# Fitting a helical minibinder to a Lactobacillus beta-lactamase family protein

How can a small protein hold on to a surface where aromatic rings lie among charged groups and exposed backbone? It must cover the rings while finding partners for the polar atoms it takes away from water. That is the problem posed by this site on a beta-lactamase family protein from Lactobacillus.

Target sequence, possibly a single domain: MRQSLSNIGFEGSVLVIKNGKTYLNYATANKTDTSYLINSVQKFITGAAIMKAVQEGKLSLNDTLAKFYPTVPGANKVTILNLLQMTSGLSIDKALGTKPFVSDKKNLEYAIKNTKFDENMLGKVSYSTLNYVFLSNILSNIYNTSYEKLITKSFINKLKLKHTAFSWANNKTLKKINFVLGHQLSSNGKYITQKLDLDEIHGELGAGSLLMDNYDLSKCVKYILTCNYLSKSSIKALYGMNNLANTSYSGGFYIHNTYLASNGGDNGYYTFLRTSNNAKTIIIVQTNRARGNFFELRSVMDQLIIALQK

Starting binder, 64 residues in three helices: MTDEEIRRELDEFERFFDRDGESHYKTPEVRRELTKFFQKLIDATDDPELKRELKEAYLDAMSL

The predicted pose of the binder on its target:
Amino acid sequence: MRQSLSNIGFEGSVLVIKNGKTYLNYATANKTDTSYLINSVQKFITGAAIMKAVQEGKLSLNDTLAKFYPTVPGANKVTILNLLQMTSGLSIDKALGTKPFVSDKKNLEYAIKNTKFDENMLGKVSYSTLNYVFLSNILSNIYNTSYEKLITKSFINKLKLKHTAFSWANNKTLKKINFVLGHQLSSNGKYITQKLDLDEIHGELGAGSLLMDNYDLSKCVKYILTCNYLSKSSIKALYGMNNLANTSYSGGFYIHNTYLASNGGDNGYYTFLRTSNNAKTIIIVQTNRARGNFFELRSVMDQLIIALQK
Amino acid sequence: MTDEEIRRELDEFERFFDRDGESHYKTPEVRRELTKFFQKLIDATDDPELKRELKEAYLDAMSL
């Protein structure tokens, strides 16, 4: 375990849960409770919140985007399930969010105005962060509150997440959660400190705006997967292999036979999350030293979650 | 293309992505070319596990 990560030069925070209990918890460059920008890993929280709304009867996976945003190109053909699975055919050629940031409402208007739809890609895997920007705003619409307030109430406060905040939190909060800036290894072999572009991060909203430590991430995973947040039938509907049309991705996780996977990288951070389907085995590694080995680290993480379940 | 050739292309892509750094892959033009490249490889194989590996590598590369 530790040797596999050391062999590829990993420097960061590592949490391993086995049989529902902490098996390994260490840090090589930071602290075990250091908070990192989790990037796309946040999509599993947004995806779970959408499925909670479906479970409550406030939304259907077969509802079209037109129910909420009828002026979006293709809105009458794109389903909530398409958004969750990255199969909508929606794209945007511009950076998300206004510069400067004004409001979530203005960011949604900007996203709608600049959305393109390719019907030939409907039902096929086609990446866009826009899918989860729309899902975040749908949550805000359904619950009549901001995405930030919804996630704060439903996860941060509910689970007492001590090292979780949105990236635009004040300096006192950032210090309290042991937040660290990202670093990207340059071609010259030196790490370059990355500053967060808060305007862009506001534009990504429910797709890459959270700072979290490993323990708080593990709490969210357990909460979602152990029938405390989503029912057994809701978990099956969101993460079941039978609901995967033309993708292996749903609700923020890559769906494998024996585990779920989520990965994040940008702004000088990497986050890798692996969990057994029942959340009894969880591996989370995070670093603020992105050394250009994303796919190497991803491969090691897939090997480790398989090995830990044997 | 054979599945062996496709897997070699995938392995080579992952090595170059790591070597070149994610910033090389963020421009709209490169991202459109990546989408075309991966869709071609996905369509060229009937092996569902290779399709899965291709889709996951693509989604990861695009998410960075």

Every structure and binding effect described here is computed, and none is measured. Each variant is compared with the template, meaning the best design so far, and all substitutions are in the binder.

## 1. p.Gln39Lys and p.Leu59Ala

Problem: What happens when helix 2 gains a lysine and helix 3 trades a leucine for alanine?

Solution: Computed binding goes down sharply, and the variant cannot be placed reliably on the target. In the template, Gln39 only grazes target Met121, Lys124 and Val125, while Leu59 nestles among Met86, Val125, Tyr127, Tyr249 and Tyr254. Alanine probably underfills that hydrophobic pocket, but the new lysine could also be repelled by Lys124, so neither substitution can be singled out.

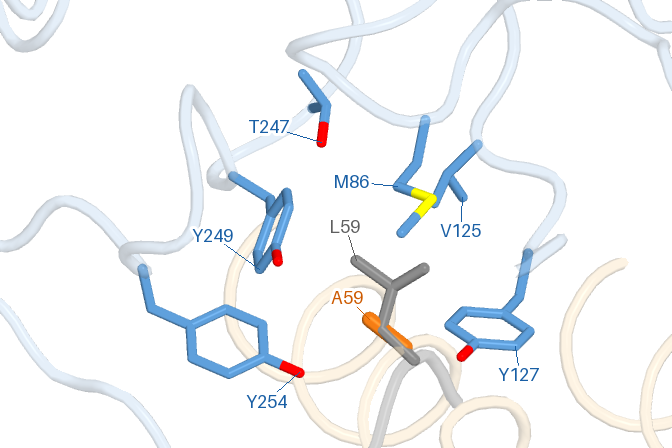
p.Leu59Ala overlaid on the template's pose near target Met86, Val125, Tyr127, Tyr249 and Tyr254, with the old side chain gray, the new one orange and target residues blue. Each close-up shows one of several predicted models, with close polar atoms joined by dashes; the description keeps to bonds found in a majority of the models.

## 2. p.Pro28Leu

Problem: Can leucine stand in for the proline at the start of helix 2?

Solution: The substitution is predicted to weaken binding greatly, leaving no dependable model of the complex. Pro28 merely brushes target Asp93, too little to explain the loss. Proline's rigid ring may instead help set the start of the helix.

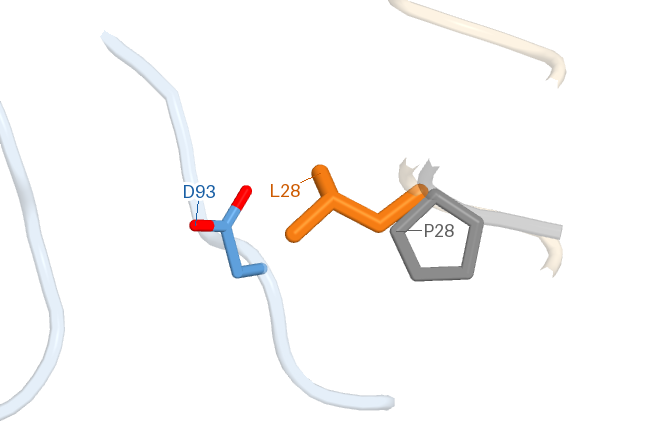
p.Pro28Leu overlaid on the template's pose beside target Asp93.

## 3. p.Asp60Asn

Problem: How does an amide compare with an acid at position 60 of helix 3?

Solution: This is a far poorer predicted binder, with no trustworthy placement. Asp60 forms a salt bridge with target Arg298, hydrogen-bonds to Tyr254 and Asn263, and lies against Phe294 and Phe295. Asparagine keeps the shape but removes the charge, which suggests that this spot needs a carboxylate.

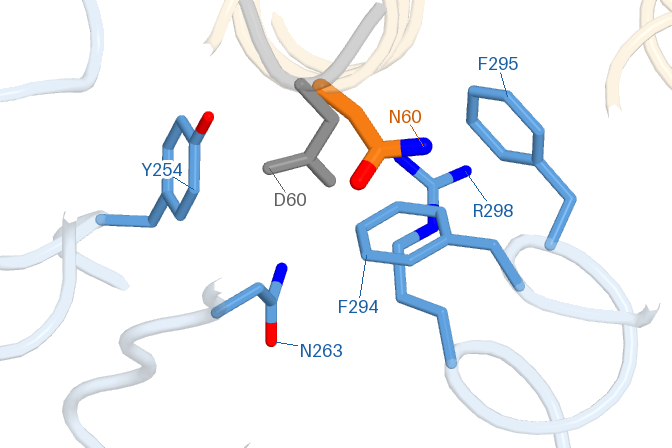
p.Asp60Asn overlaid on the template's pose among target Tyr254, Asn263, Phe294, Phe295 and Arg298.

## 4. p.Glu56Gln

Problem: What does the same exchange do one helical turn earlier?

Solution: It is expected to hurt binding. Glu56 rests against target Tyr254 and hydrogen-bonds to Ser248 and His256. Gln56 keeps the Tyr254 and His256 contacts but loses Ser248, and binder Asp60 no longer sits snugly against target Asn263. The neutral amide may be a weaker acceptor in this polar network.

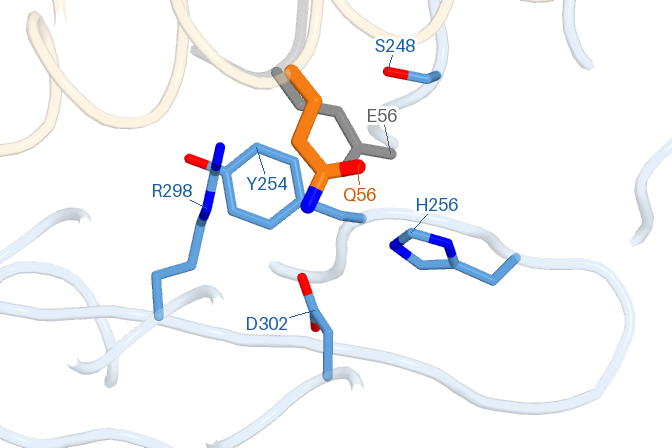
p.Glu56Gln with target Ser248, Tyr254 and His256.

## 5. p.Glu14Gly

Problem: What follows from removing the side chain at position 14 of helix 1?

Solution: Predicted binding falls steeply, and the binder's position becomes uncertain. Glu14 leans on target Phe295 and pairs its charge with Arg298. Glycine can do neither, and its flexibility may also loosen the helix.

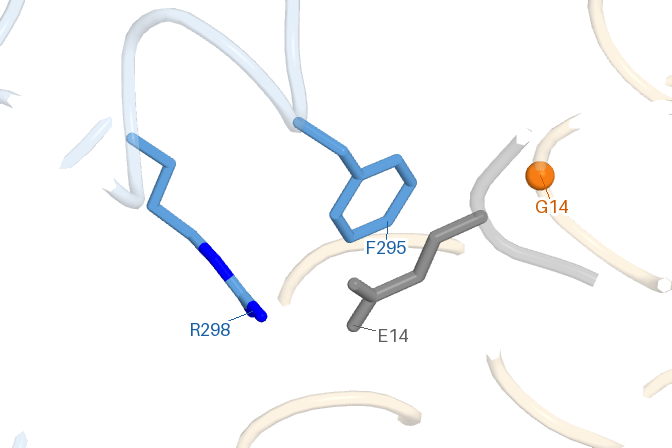
p.Glu14Gly overlaid on the template's pose beside target Phe295 and Arg298.

## 6. p.Arg52Val

Problem: How does a short, branched side chain fare in place of arginine in helix 3?

Solution: The variant is a much poorer predicted binder. Arg52 lies along target Ser248 and donates a hydrogen bond to the backbone of Ile255, whereas Val52 only skims Ser248. The likely cost is the loss of both reach and a side-chain donor.

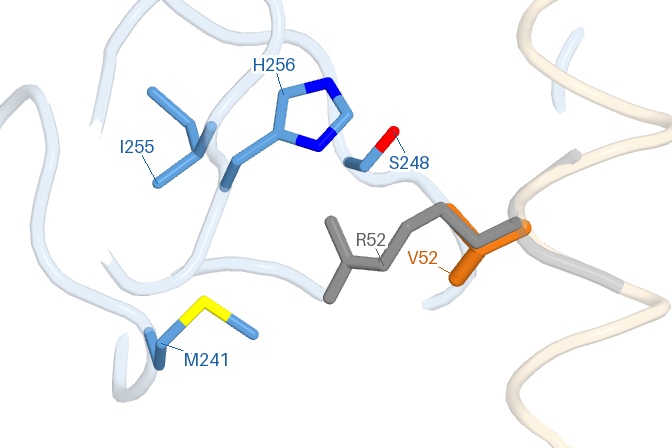
p.Arg52Val with target Ser248, Ile255 and His256.

## 7. p.Glu14Asp

Problem: What if position 14 keeps its charge on a shorter side chain?

Solution: This is expected to hurt binding badly, and no reliable complex emerges. Aspartate is one methylene shorter, so it may be unable to cover target Phe295 and reach Arg298 as Glu14 does. It also suits helices less well. Charge alone appears insufficient.

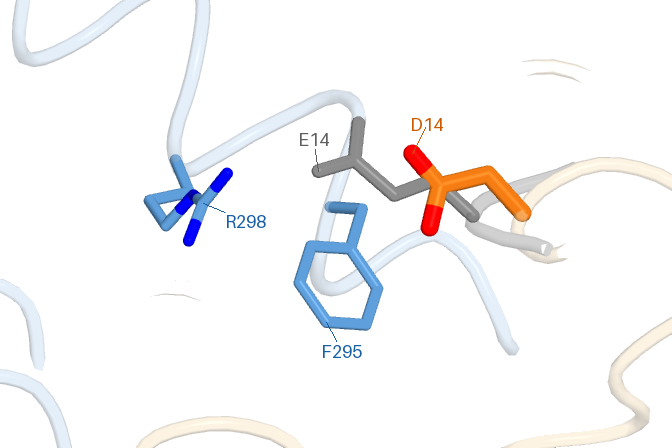
p.Glu14Asp overlaid on the template's pose near target Phe295 and Arg298.

## 8. p.Glu56Lys and p.Leu64Ala

Problem: What comes of reversing a charge in helix 3 while trimming the terminal leucine?

Solution: Together they are predicted to weaken binding severely, with no convincing placement. Lysine cannot accept hydrogen bonds as Glu56 can from target Ser248 and His256. Alanine offers less surface than Leu64 to target Gly265 and Phe294. Either could contribute.

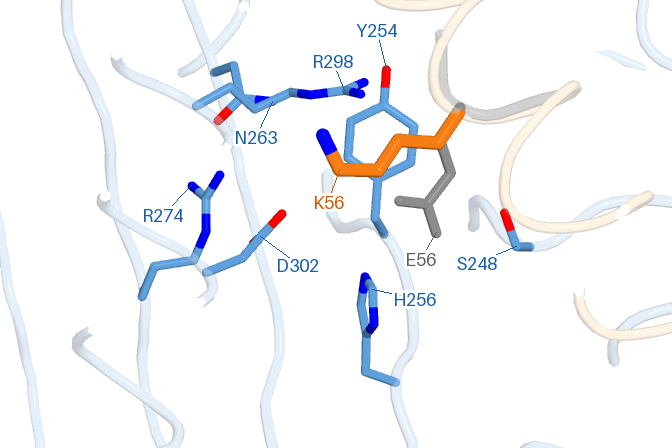
p.Glu56Lys overlaid on the template's pose near target Ser248, Tyr254, His256 and Arg298.

## 9. p.Glu14Leu and p.Glu56Gln

Problem: How does the binder respond when two glutamates become neutral?

Solution: Computed binding drops a long way, and the arrangement of the complex is unresolved. Leucine might still cover target Phe295, but it cannot form the salt bridge to Arg298. Since p.Glu56Gln alone costs less, the leucine probably adds to the loss, consistent with position 14 needing both length and charge.

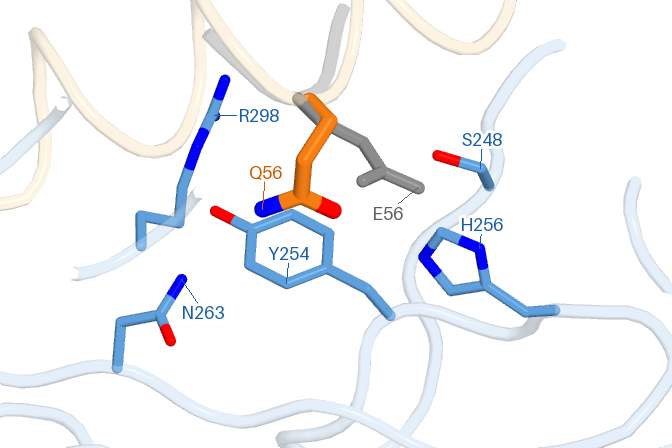
p.Glu56Gln overlaid on the template's pose near target Ser248, Tyr254 and His256.

## 10. p.Leu64Lys

Problem: What does a lysine do at the binder's C-terminus?

Solution: It makes a poorer predicted binder. Lys64 gives up leucine's contacts with target Gly265 and Phe294, instead forming salt bridges with Glu200 and Glu204, touching Asp266 and hydrogen-bonding through its backbone to Ser40. Elsewhere, binder Asp18 loses its hydrogen bonds to the backbone of target Phe294 and Glu296, and binder Glu22 loses its bond to Tyr270. The new pairings apparently do not repay those losses.

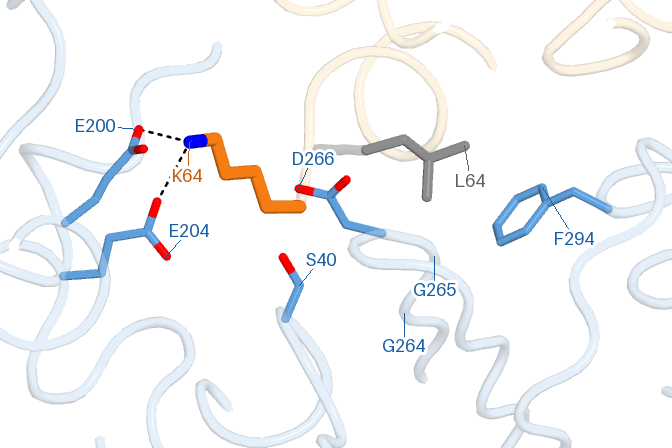
p.Leu64Lys with target Ser40, Glu200, Glu204, Gly265, Asp266 and Phe294.

## 11. p.Glu22Tyr and p.Ala61Leu

Problem: What is the effect of larger side chains in the first loop and in helix 3?

Solution: The pair is expected to hurt binding greatly, and the model settles on no credible complex. Glu22 hydrogen-bonds to target Tyr270, while Ala61 just reaches Phe295. Tyrosine may disrupt that bond, or leucine may crowd the ring; this variant cannot separate the two.

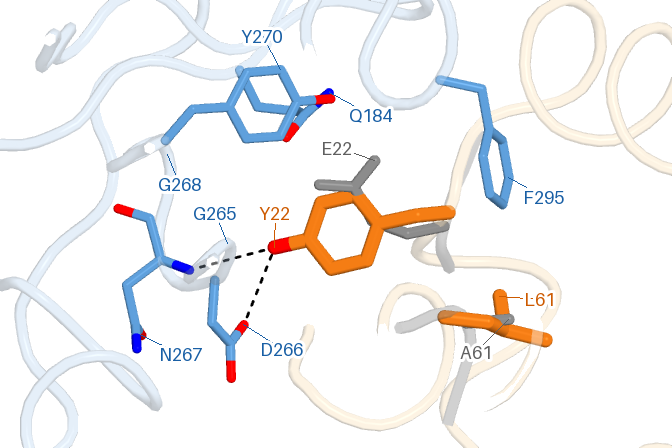
p.Glu22Tyr and p.Ala61Leu with target Asp266, Tyr270 and Phe295.

## 12. p.Val30Ser

Problem: What happens when a valine in helix 2 becomes serine?

Solution: Computed binding goes up, and this variant becomes the template. Neither side chain makes a lasting contact with the target, so the interface does not explain the gain. An effect on the binder's own fold is possible.

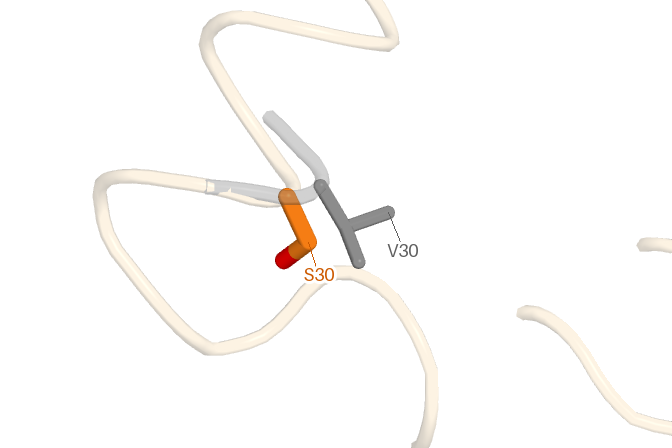
p.Val30Ser, with no target residue close enough to be drawn.

## 13. p.Arg32His and p.Arg52Lys

Problem: Can histidine and lysine take over from arginines in helices 2 and 3?

Solution: Predicted binding is far weaker, with no secure placement. In the current template, Arg32 forms a salt bridge with target Asp93, and Arg52 lies against Ser248 while hydrogen-bonding to His256. Histidine is shorter and mostly neutral, and lysine lacks arginine's broad array of donors. Both losses are plausible, but their shares are unknown.

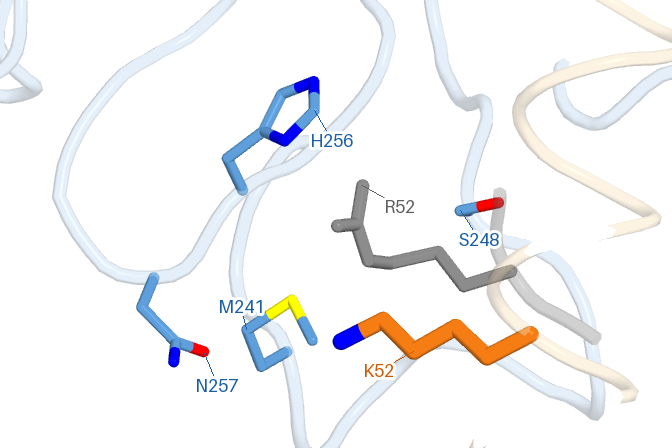
p.Arg52Lys overlaid on the template's pose near target Ser248 and His256.

## 14. p.Lys55Ile and p.Ala57Thr

Problem: What do two beta-branched residues do in helix 3?

Solution: They are predicted to strengthen binding, and both enter the template. Ile55 keeps lysine's contact with target Val125 and exchanges Asn246, including a hydrogen bond to its backbone, for contact with Thr247. Where Ala57 only grazes target Phe295 and Arg298, Thr57 presses against the ring and hydrogen-bonds to the arginine, although binder Phe13 loses its contact with Phe295. A closer fit at either position could explain the gain.

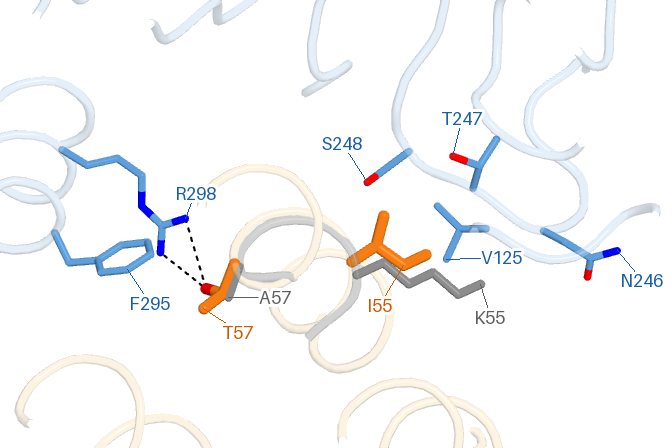
p.Lys55Ile and p.Ala57Thr with target Val125, Asn246, Thr247, Phe295 and Arg298.

## What this target asks of a binder

The best design carries p.Val30Ser, p.Lys55Ile and p.Ala57Thr. It is a far better predicted binder than the start, with a confidently modelled interface.

Final sequence: MTDEEIRRELDEFERFFDRDGESHYKTPESRRELTKFFQKLIDATDDPELKRELIETYLDAMSL

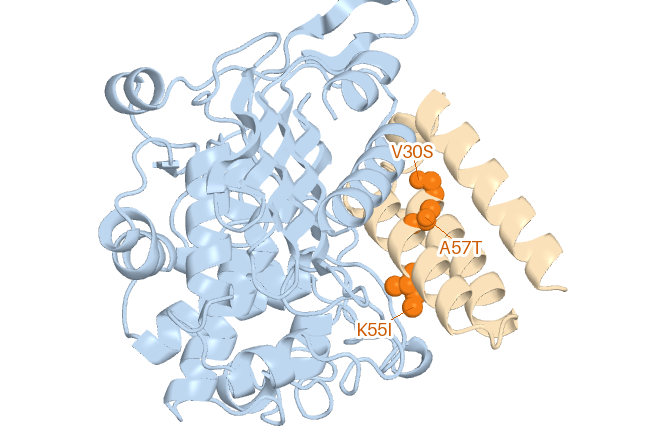
The final complex, with the target pale blue, the binder pale orange and the side chains that differ from the start as orange spheres.

The predictions favor carboxylates at the binder's core contacts: Glu14 and Asp60 facing target Arg298, and Glu56 facing His256. They also favor a long hydrogen-bond donor, Arg52, near target Ser248 and His256, and nonpolar Leu64 against Phe294. Ile55 and Thr57 are favored as a pair, and Ser30 and Pro28 for reasons the contacts leave open.

Other positions carry the modelled interface without being tested alone. Binder Leu59 fills the hydrophobic pocket, Tyr58, Met62 and Ser63 cover target Tyr127, and Phe17 covers Phe295. Binder Asp18 holds the target backbone from Phe294 to Glu296, while Glu22, Lys26 and Arg32 pair with target Tyr270, Asp266 and Asp93, respectively.

The predictions argue against neutralizing Glu56 or Asp60, shortening Glu14 or Arg52, and trading the terminal leucine's packing for new salt bridges.